# Substitutions in an antibody Fv against a MarR family regulator

This antibody Fv was modeled against a MarR family winged helix-turn-helix transcriptional regulator from Chitinophagaceae. It covered a surface made of helices, β-strands and their connecting loops, where charged side chains sat among aromatic and aliphatic ones. All structures here were computed, so read every effect on binding as a prediction, not a measurement.

Target sequence: MIPSKEFEHIRNTLDAITSLRSAMRQFISKKIKEGNYDITYEMMQLLLVLWRGHEVNQQEIANLLIKNKASITPLIDNLSKRKLVVRTEDPSDRRNKIIALTKAGREYMEAFSPVLDDFFHRIETGVTMAELEMVSEVLMKMRRNLVS

Starting Fv: VH: EVQLVESGGGLVQPGGSLRLSCAASGFTFSNYAMNWVRQAPGKGLEWVGEIRTPFFGYTTHYAESVKGRFTISRDDSKNSLYLQMNSLKTEDTAVYYCARLPEPGWLRGDPTYKEAPWGQGTTVTVSS VL: DIVMTQTPLSLSVTPGQPASISCKSSQSFHPLIEGYYLNWVLQKPGQSPQRLIYEASKRSSGVPDRFSGSGSGTDFTLKISRVEAEDVGVYYCMQLRRRKTFGQGTKLEIK

In silico complex, binder last:
């Protein structure tokens, strides 16, 4: 793609978004290693989805993590062996297993929460509430433009 | 203070349509799945459906009794929840509540989590 | 869907006496998530429901300690150690899995 002055501002914004996502991944991965949580970044991403409180099946997890269903199965198996997640039947659709956090899984995520608190404090340093509100509105508008 | 206020109820003929609204305040609306629950006259509570957050792609789930006829939507910029009801039947006659039902997870850290708010309800009557 | 069956459907209690309400689910929850989605709510006359018990046995903030919940597998119980006049209303158990369901309700009245 040939750079053009017409799209300079939007291109710079998209580059900043990409750079921010990379920095967030590196920060979390480093904290997992330093804290000896003994799981991969991918396993932590799955736990974070479940910790948001909703029951999801494997296809929904695959969609949220932008992975195919086959790559999710080993993550669930590993977390299940650690007794952090469980497969349970969906009473309304027996073809789909629901993935949920166990009590141990919730306690594991509560123990990880200081890492998340540190992450949030660091990332918002020097950023005002008004700036966060504006950025959120703009990002949601850009999303709507692509999906509508 | 956490509040949920429903509106849009009324009298409608069988086969008709009606749109309910729910205005939310006092909490970060976009962090929560929202639910519709109804109560027919003299009867118990019946869950109608839910809509999840932007994180979960605004996915919806419905009770079998309303699936295909009712559509739940939300506008997070207006802190508003909606229920579009089509092909109404007399058995849809009820008081309709919007509710933030409790869910396990990270939201337990939100000071408003324990309130589990319900609106006051809006009445829908489906009759000839 | 999981059917939640409450007994009794109506209960008349002398003030100061205990009350007990049973809720039975049509399917056992997985042992590792058991009562996590099991709640009890009270709907007082003319009011919206309010949560009393979450995770089968934990009292919500501001709920008196005369209310207690217990149970596992398919069988759950709400107990009120000493019923007071303010306790009148309809009590529902509810499960909050993906497709949520309520019990039929138990109306509590004072004799």
């Amino acid at each position: 793609m040939i750079p053009s002055k017409e799209f300079e501002h939007i291109r710079n914004t998209l580059d900043a978004i990409t750079s921010l996502r990379s920095a967030m991944r590196q920060f979390i991965s480093k904290k997992i290693k330093e804290g000896n949580y003994d799981i991969t970044y991918e396993m932590m991403q799955l736990l974070l989805v479940l910790w948001r409180g909703h029951e999801v099946n494997q296809q929904e997890i695959a969609n949220l993590l932008i992975k195919n269903k086959a790559s999710i199965t080993p993550l669930i198996d590993n977390l299940s062996k650690r007794k952090l997640v469980v497969r349970t039947e969906d009473p309304s659709d027996r073809r789909n297993k629901i993935i949920a956090l166990t009590k141990a899984g919730r306690e594991y995520m509560e123990a990880f929460s200081p890492v998340l608190d540190d992450f949030f404090h660091r990332i918002e340093t020097g950023v005002t509430m008004a700036e966060l509100e504006m950025v959120s509105e703009v990002l949601m508008k850009m999303r709507r433009n692509l999906v509508s | 203070e956490v509040q949920l206020v429903e509106s849009g109820g009324g009298l409608v003929q069988p086969g008709g349509s009606l749109r309910l609204s729910c205005a939310a305040s006092g909490f970060t609306f976009s962090n929560y799945a929202m639910n519709w629950v109804r109560q027919a006259p003299g009867k118990g509570l019946e869950w109608v459906g839910e809509i999840r957050t932007p994180f979960f792609g605004y996915t919806t789930h419905y009770a079998e009794s309303v699936k295909g006829r009712f559509t739940i939507s939300r506008d997070d910029s207006k802190n508003s929840l909606y229920l579009q009801m089509n092909s109404l039947k007399t058995e849809d006659t009820a008081v309709y509540y919007c509710a933030r039902l409790p869910e396990p997870g990270w939201l337990r850290g939100d000071p408003t989590y324990k309130e589990a708010p319900w609106g006051q309800g809006t009445t829908v009557t489906v009759s000839s | 869907d999981i059917v939640m069956t409450q007994t009794p459907l109506s209960l008349s209690v002398t003030p100061g006496q205990p009350a007990s309400i049973s809720c039975k689910s049509s399917q056992s929850f997985h042992p590792l998530i058991e009562g996590y989605y099991l709640n009890w709510v009270l709907q007082k006359p003319g009011q919206s429901p309010q949560r009393l018990i979450y995770e089968a046995s934990k009292r919500s903030s501001g709920v008196p300690d005369r209310f207690s919940g217990s149970g596992s597998g398919t069988d759950f119980t709400l107990k009120i150690s000493r019923v007071e006049a303010e306790d009148v209303g309809v009590y529902y158990c509810m499960q909050l899995r993906r497709r949520k369901t309520f019990g039929q309700g138990t109306k509590l009245e004072i004799k």

Numbering is sequential along each chain, with no antibody scheme applied. At the start, VH covered the helix end and loop around target W51, R52 and H54. VL lay over target E55, the strand residues V86 and I98, and the stretch from T102 to R106. The starting Fv served as the first lead.

## 1. VL R97S

VL R97, in CDR-L3, lay against target E55 and formed a salt bridge with it. With serine there, the mutant ranked about the same, and the current lead was kept.

Serine only grazed target E55. Elsewhere, VH F56 picked up target V49, and VL R99 left target S92. The salt bridge appeared dispensable in this setting.

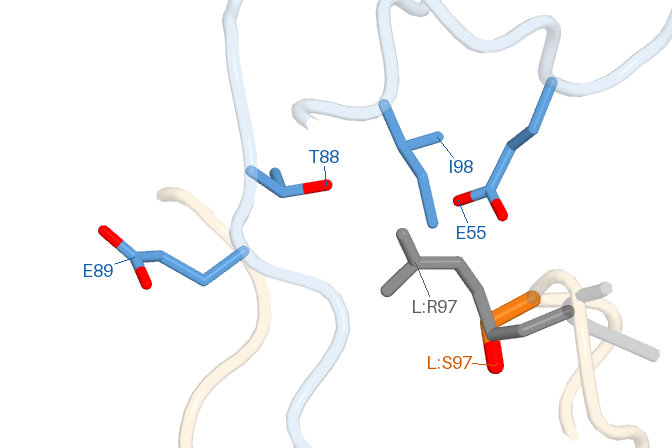
VL R97S is shown with the old side chain in gray, the new one in orange, and target E55, T88, E89 and I98 in blue. The close-ups each come from a single predicted structure, whose polar contacts are dashed; a bond that most other predictions lack is treated as absent in the text.

## 2. VL Y36L/Y37G

In CDR-L1, VL Y36 rested on target R106 and VL Y37 on target E55. Replacing them with leucine and glycine was predicted to impair binding severely.

The complex could not be modeled reliably, leaving no new contacts to read. Losing two broad rings probably removed important packing, though the pair did not reveal which mattered more.

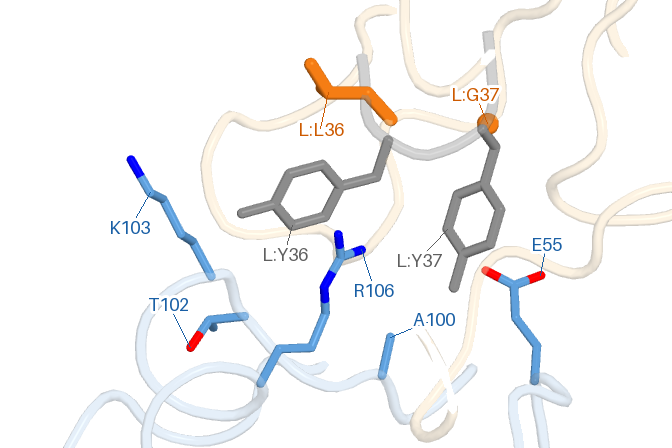
VL Y36L/Y37G is overlaid on the lead's pose beside target E55, A100, T102, K103 and R106.

## 3. VL Y36R/Y37L

The same tyrosines, which contacted target R106 and E55, became arginine and leucine. This mutant ranked far worse than the current lead.

Again, no dependable binding geometry emerged. Arginine may have been repelled by target R106, and leucine may have been a poor substitute for a flat ring, but neither effect was isolated.

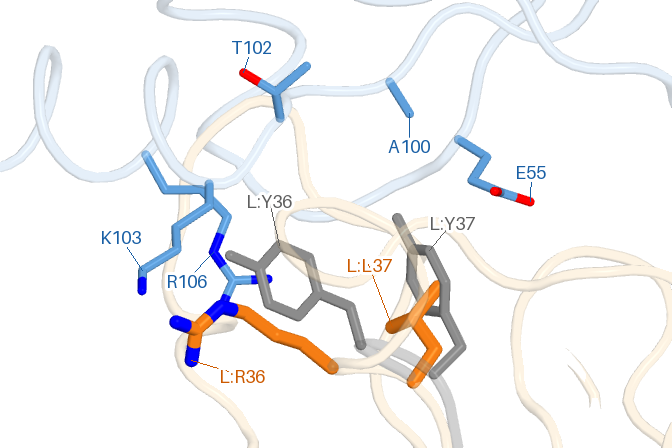
VL Y36R/Y37L is overlaid on the lead's pose beside target E55, A100, T102, K103 and R106.

## 4. VL L32D

VL L32, in CDR-L1, sat against target T102. Aspartate left predicted binding essentially unchanged and was not carried forward.

The new residue still touched target T102 and made a backbone-to-backbone hydrogen bond with target K103. A hydrophobic side chain seemed unnecessary here, perhaps because the nearby basic residues accommodated an acid.

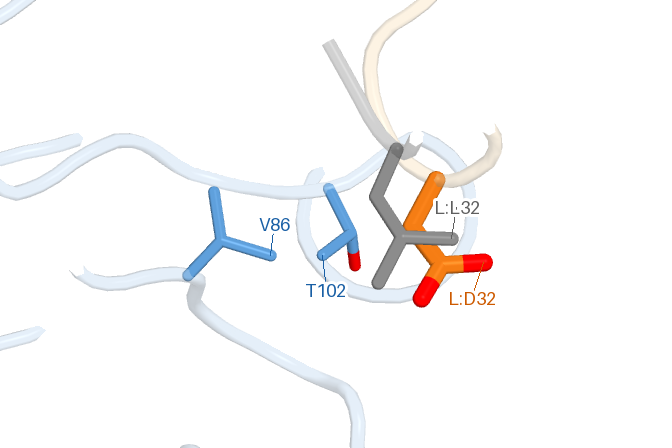
VL L32D is shown with target V86 and T102.

## 5. VL L32K/R97S

Lysine replaced the VL leucine touching target T102, while serine replaced the VL arginine paired with target E55. Together they ranked far worse than the current lead.

The Fv shifted on the target. VL K32 contacted target V86, T102 and the K103 backbone, while VL S97 scarcely reached target E55. VH R52 gained a salt bridge to target E60, and VL R99 lost target S92. Since R97S alone had been neutral, the lysine or the combination was the likely cause, possibly through positive charge placed near target K103.

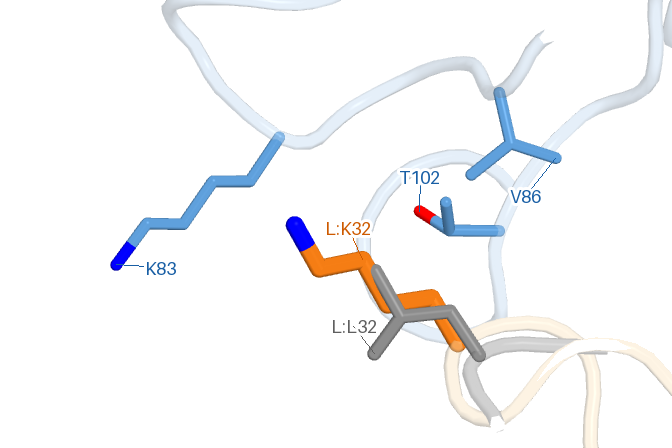
VL L32K is shown with target K83, V86 and T102.

## 6. VH G105T / VL H30F

VH G105, in CDR-H3, lightly brushed target W51, and VL H30, in CDR-L1, leaned on target V86. The double substitution was predicted to impair binding.

VH T105 made only glancing contact with target W51 and R52, whereas VL F30 covered target V86 and T88. Target E60 gained a salt bridge from VH R52 and a hydrogen bond from VH T59. These added contacts did not explain the decline, and neither substitution could be blamed individually.

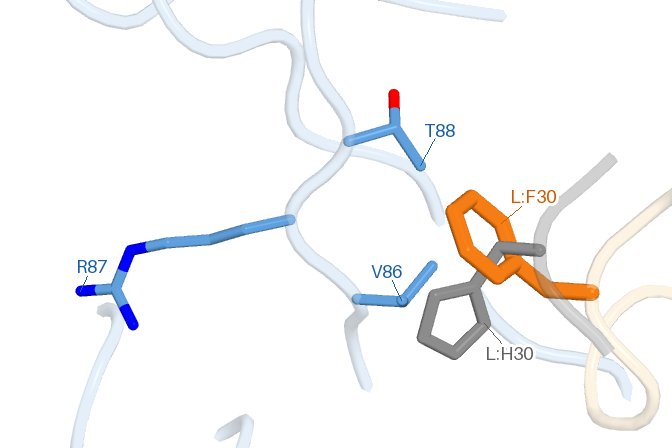
VL H30F is shown with target V86, R87 and T88.

## 7. VL Y37N

This time VL Y37, the ring against target E55, was changed alone. The asparagine mutant ranked far worse than the current lead.

It had no reliable placement on the target, even with VL Y36 intact. A small polar group apparently could not replace the ring, and losing VL Y37 might also have been enough to account for mutants 2 and 3.

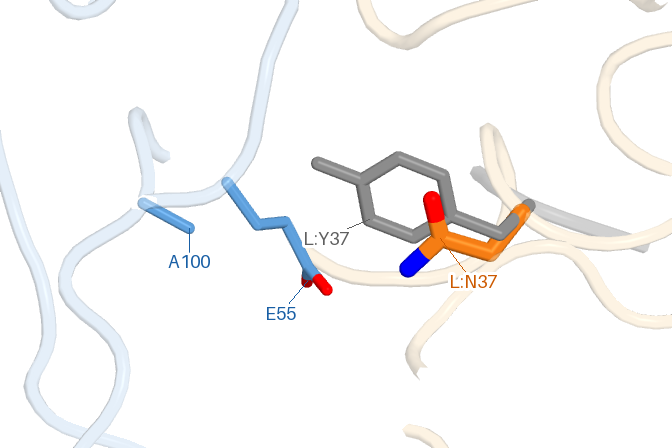
VL Y37N is overlaid on the lead's pose near target E55 and A100.

## 8. VH P104S

VH P104, in CDR-H3, only skimmed target W51, R52 and G53. Serine was predicted to improve binding, and this mutant became the current lead.

VH S104 nestled against target W51 and hydrogen-bonded to its backbone. Salt bridges also appeared from VH R52 to target E60 and from VH R108 to target D117. Proline restricts the backbone and cannot donate a hydrogen bond, so replacing it plausibly let the loop settle against the helix end.

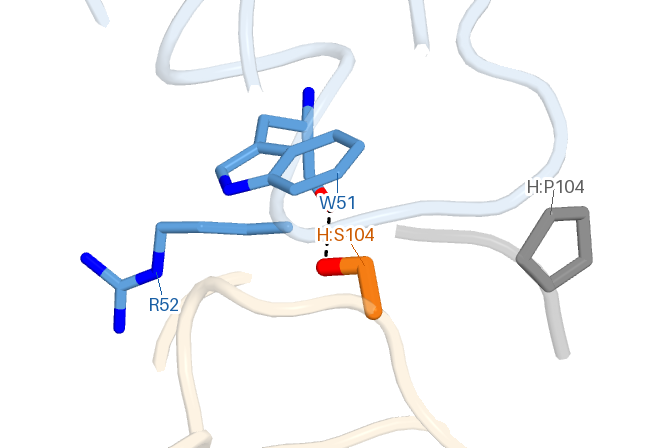
VH P104S is shown near target W51 and R52, with the earlier binder overlaid on the new pose.

## 9. VH S104T / VL L32R

In the current lead, VH S104 engaged target W51, while VL L32 touched target V86 and T102 and shared a backbone hydrogen bond with target K103. With threonine and arginine in their places, the Fv ranked far worse.

No trustworthy complex was obtained. The result echoed mutant 5, suggesting that positive charge suited VL position 32 poorly, although the branched threonine could also have crowded CDR-H3.

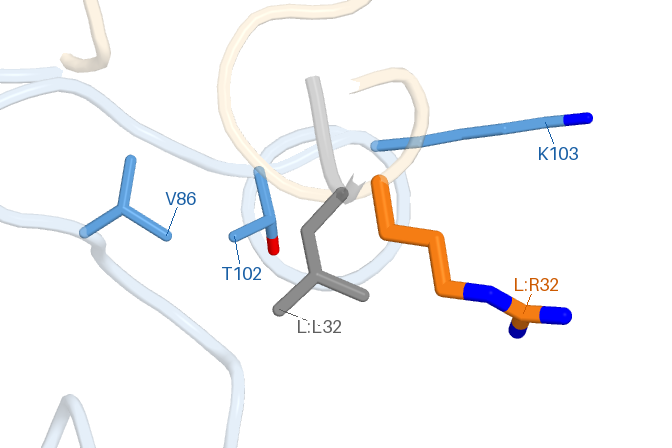
VL L32R is overlaid on the lead's pose near target V86, T102 and K103.

## 10. VH R52N/S104D

VH R52, in CDR-H2, formed a salt bridge with target E60, and VH S104 hydrogen-bonded to the backbone of target W51. The mutant ranked better, so both substitutions were carried forward in the current lead.

VH N52 had no persistent target contact, and VH D104 stayed against target W51 without the hydrogen bond. VH L101 gained target H54, while VH W106 left target W51. Serine's hydrogen bond was evidently not essential. Aspartate may have suited the positive charge of nearby target R52, but this pair alone could not assign credit.

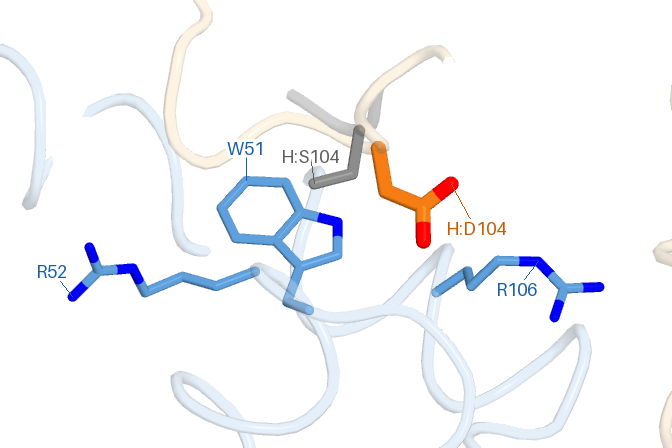
VH S104D is shown with target W51, R52 and R106.

## 11. VL Y36G

Glycine removed the side chain of VL Y36, which had lain against target R106. The substitution was predicted to impair binding.

VL G36 hardly reached target R106. VH L101 lost target H54 and VL R98 lost a salt bridge to target D90, although VH W106 regained target W51. The tyrosine probably offered a useful flat surface for the target arginine.

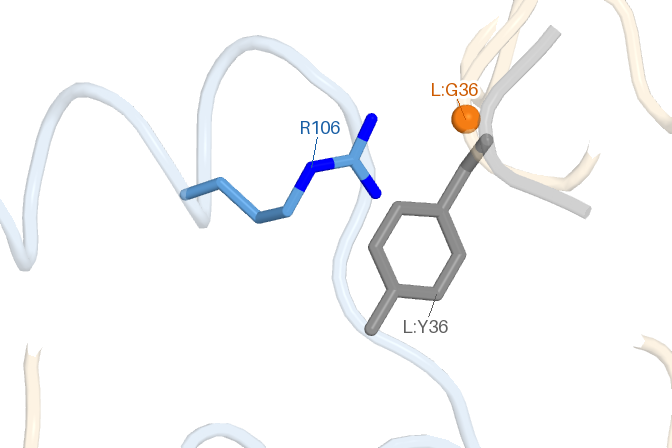
VL Y36G is shown with target R106.

## 12. VL Y37F

In the current lead, VL Y37 both pressed against target E55 and hydrogen-bonded to it. Phenylalanine, which lacks only the hydroxyl, ranked about level and was not adopted.

The ring kept its contact without the hydrogen bond. VL Y36 gained a hydrogen bond to target H54, which VH L101 no longer contacted. Set beside the glycine, leucine and asparagine variants, this pointed to the aromatic ring as the important feature.

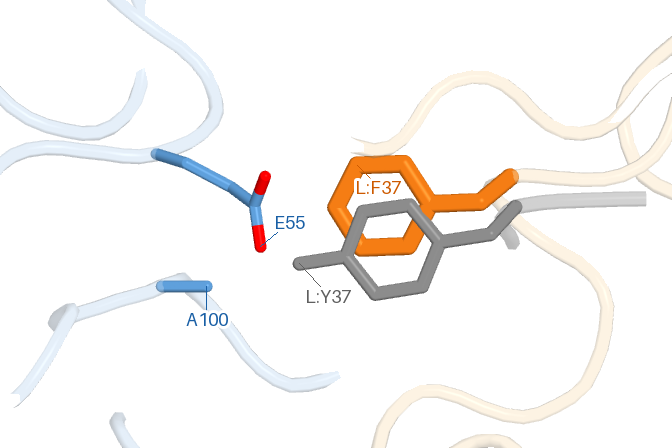
VL Y37F is shown with target E55 and A100.

## 13. VH N52R

VH N52, which had no lasting target contact, was returned to arginine while VH D104 stayed. The reversion ranked worse than the current lead.

Arginine formed a salt bridge with target E60 and a hydrogen bond to the target E55 backbone. VH W106 regained target W51, but VH L101 lost target H54. Asparagine was therefore preferred in this background, perhaps because the bulk and desolvation cost of arginine outweighed its polar contacts.

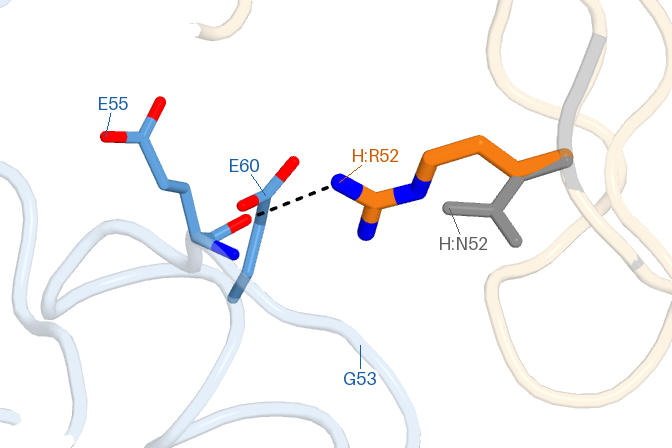
VH N52R is shown with target G53, E55 and E60.

## 14. VH E103L / VL R97F

VH E103, in CDR-H3, made marginal contact with target W51 and R52. VL R97 paired with target E55 and hydrogen-bonded to target T88 and the E89 backbone. Making both binder residues hydrophobic was predicted to impair binding.

VH L103 just brushed target G53, and VL F97 lay across target E55, T88, P91 and I98 without polar bonds. VH N52 and F56 took over target H54 from VH L101, while VH F56 lost target G53 and VH D104 lost target W51. Either the missing polar bonds or the rearranged VH contacts could have been responsible.

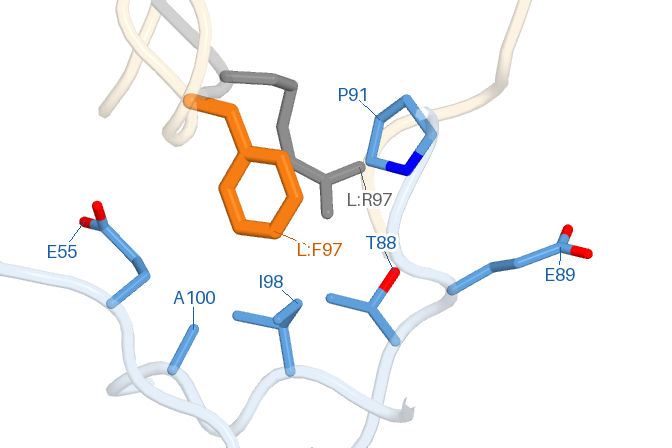
VL R97F is shown with target E55, T88, E89, P91, I98 and A100.

## The final design and what the predictions favor

Mutant 10 was the best overall. It differed from the starting Fv by VH R52N/P104D and ranked far better than that design.

Final Fv: VH: EVQLVESGGGLVQPGGSLRLSCAASGFTFSNYAMNWVRQAPGKGLEWVGEINTPFFGYTTHYAESVKGRFTISRDDSKNSLYLQMNSLKTEDTAVYYCARLPEDGWLRGDPTYKEAPWGQGTTVTVSS VL: DIVMTQTPLSLSVTPGQPASISCKSSQSFHPLIEGYYLNWVLQKPGQSPQRLIYEASKRSSGVPDRFSGSGSGTDFTLKISRVEAEDVGVYYCMQLRRRKTFGQGTKLEIK

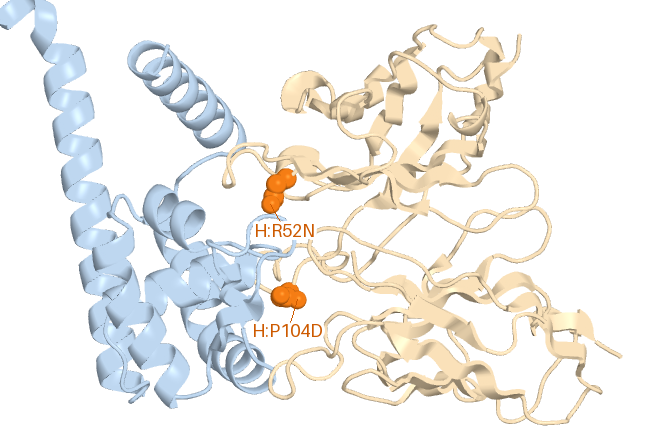
The final complex shows the target in pale blue and the binder in pale orange, with the VH R52N/P104D side chains as orange spheres.

In the final model, VH supplied broad aromatic packing: F55 and F56 lay over target R52 and L64, and W106 met target L48, R52, L116 and F120. VL R97 and R98 surrounded target E55, with R98 also bridging to target E60 and D90. VL E34 paired with target K103, and VH R108 with target E110. Of these binder positions, only VL 97 was varied, and it tolerated serine as a single substitution.

The predictions most clearly favored an aromatic ring at VL 37 against target E55, with the hydroxyl optional, and tyrosine over glycine at VL 36 against target R106. In VH, they favored asparagine over arginine at 52, and a small polar residue at 104 beside target W51: serine, or aspartate together with VH N52. VL 32 accepted leucine or aspartate.

They argued against stripping either CDR-L1 ring and, less certainly because only double mutants tested it, against lysine or arginine at VL 32. An extra salt bridge was not in itself a sign of better predicted binding.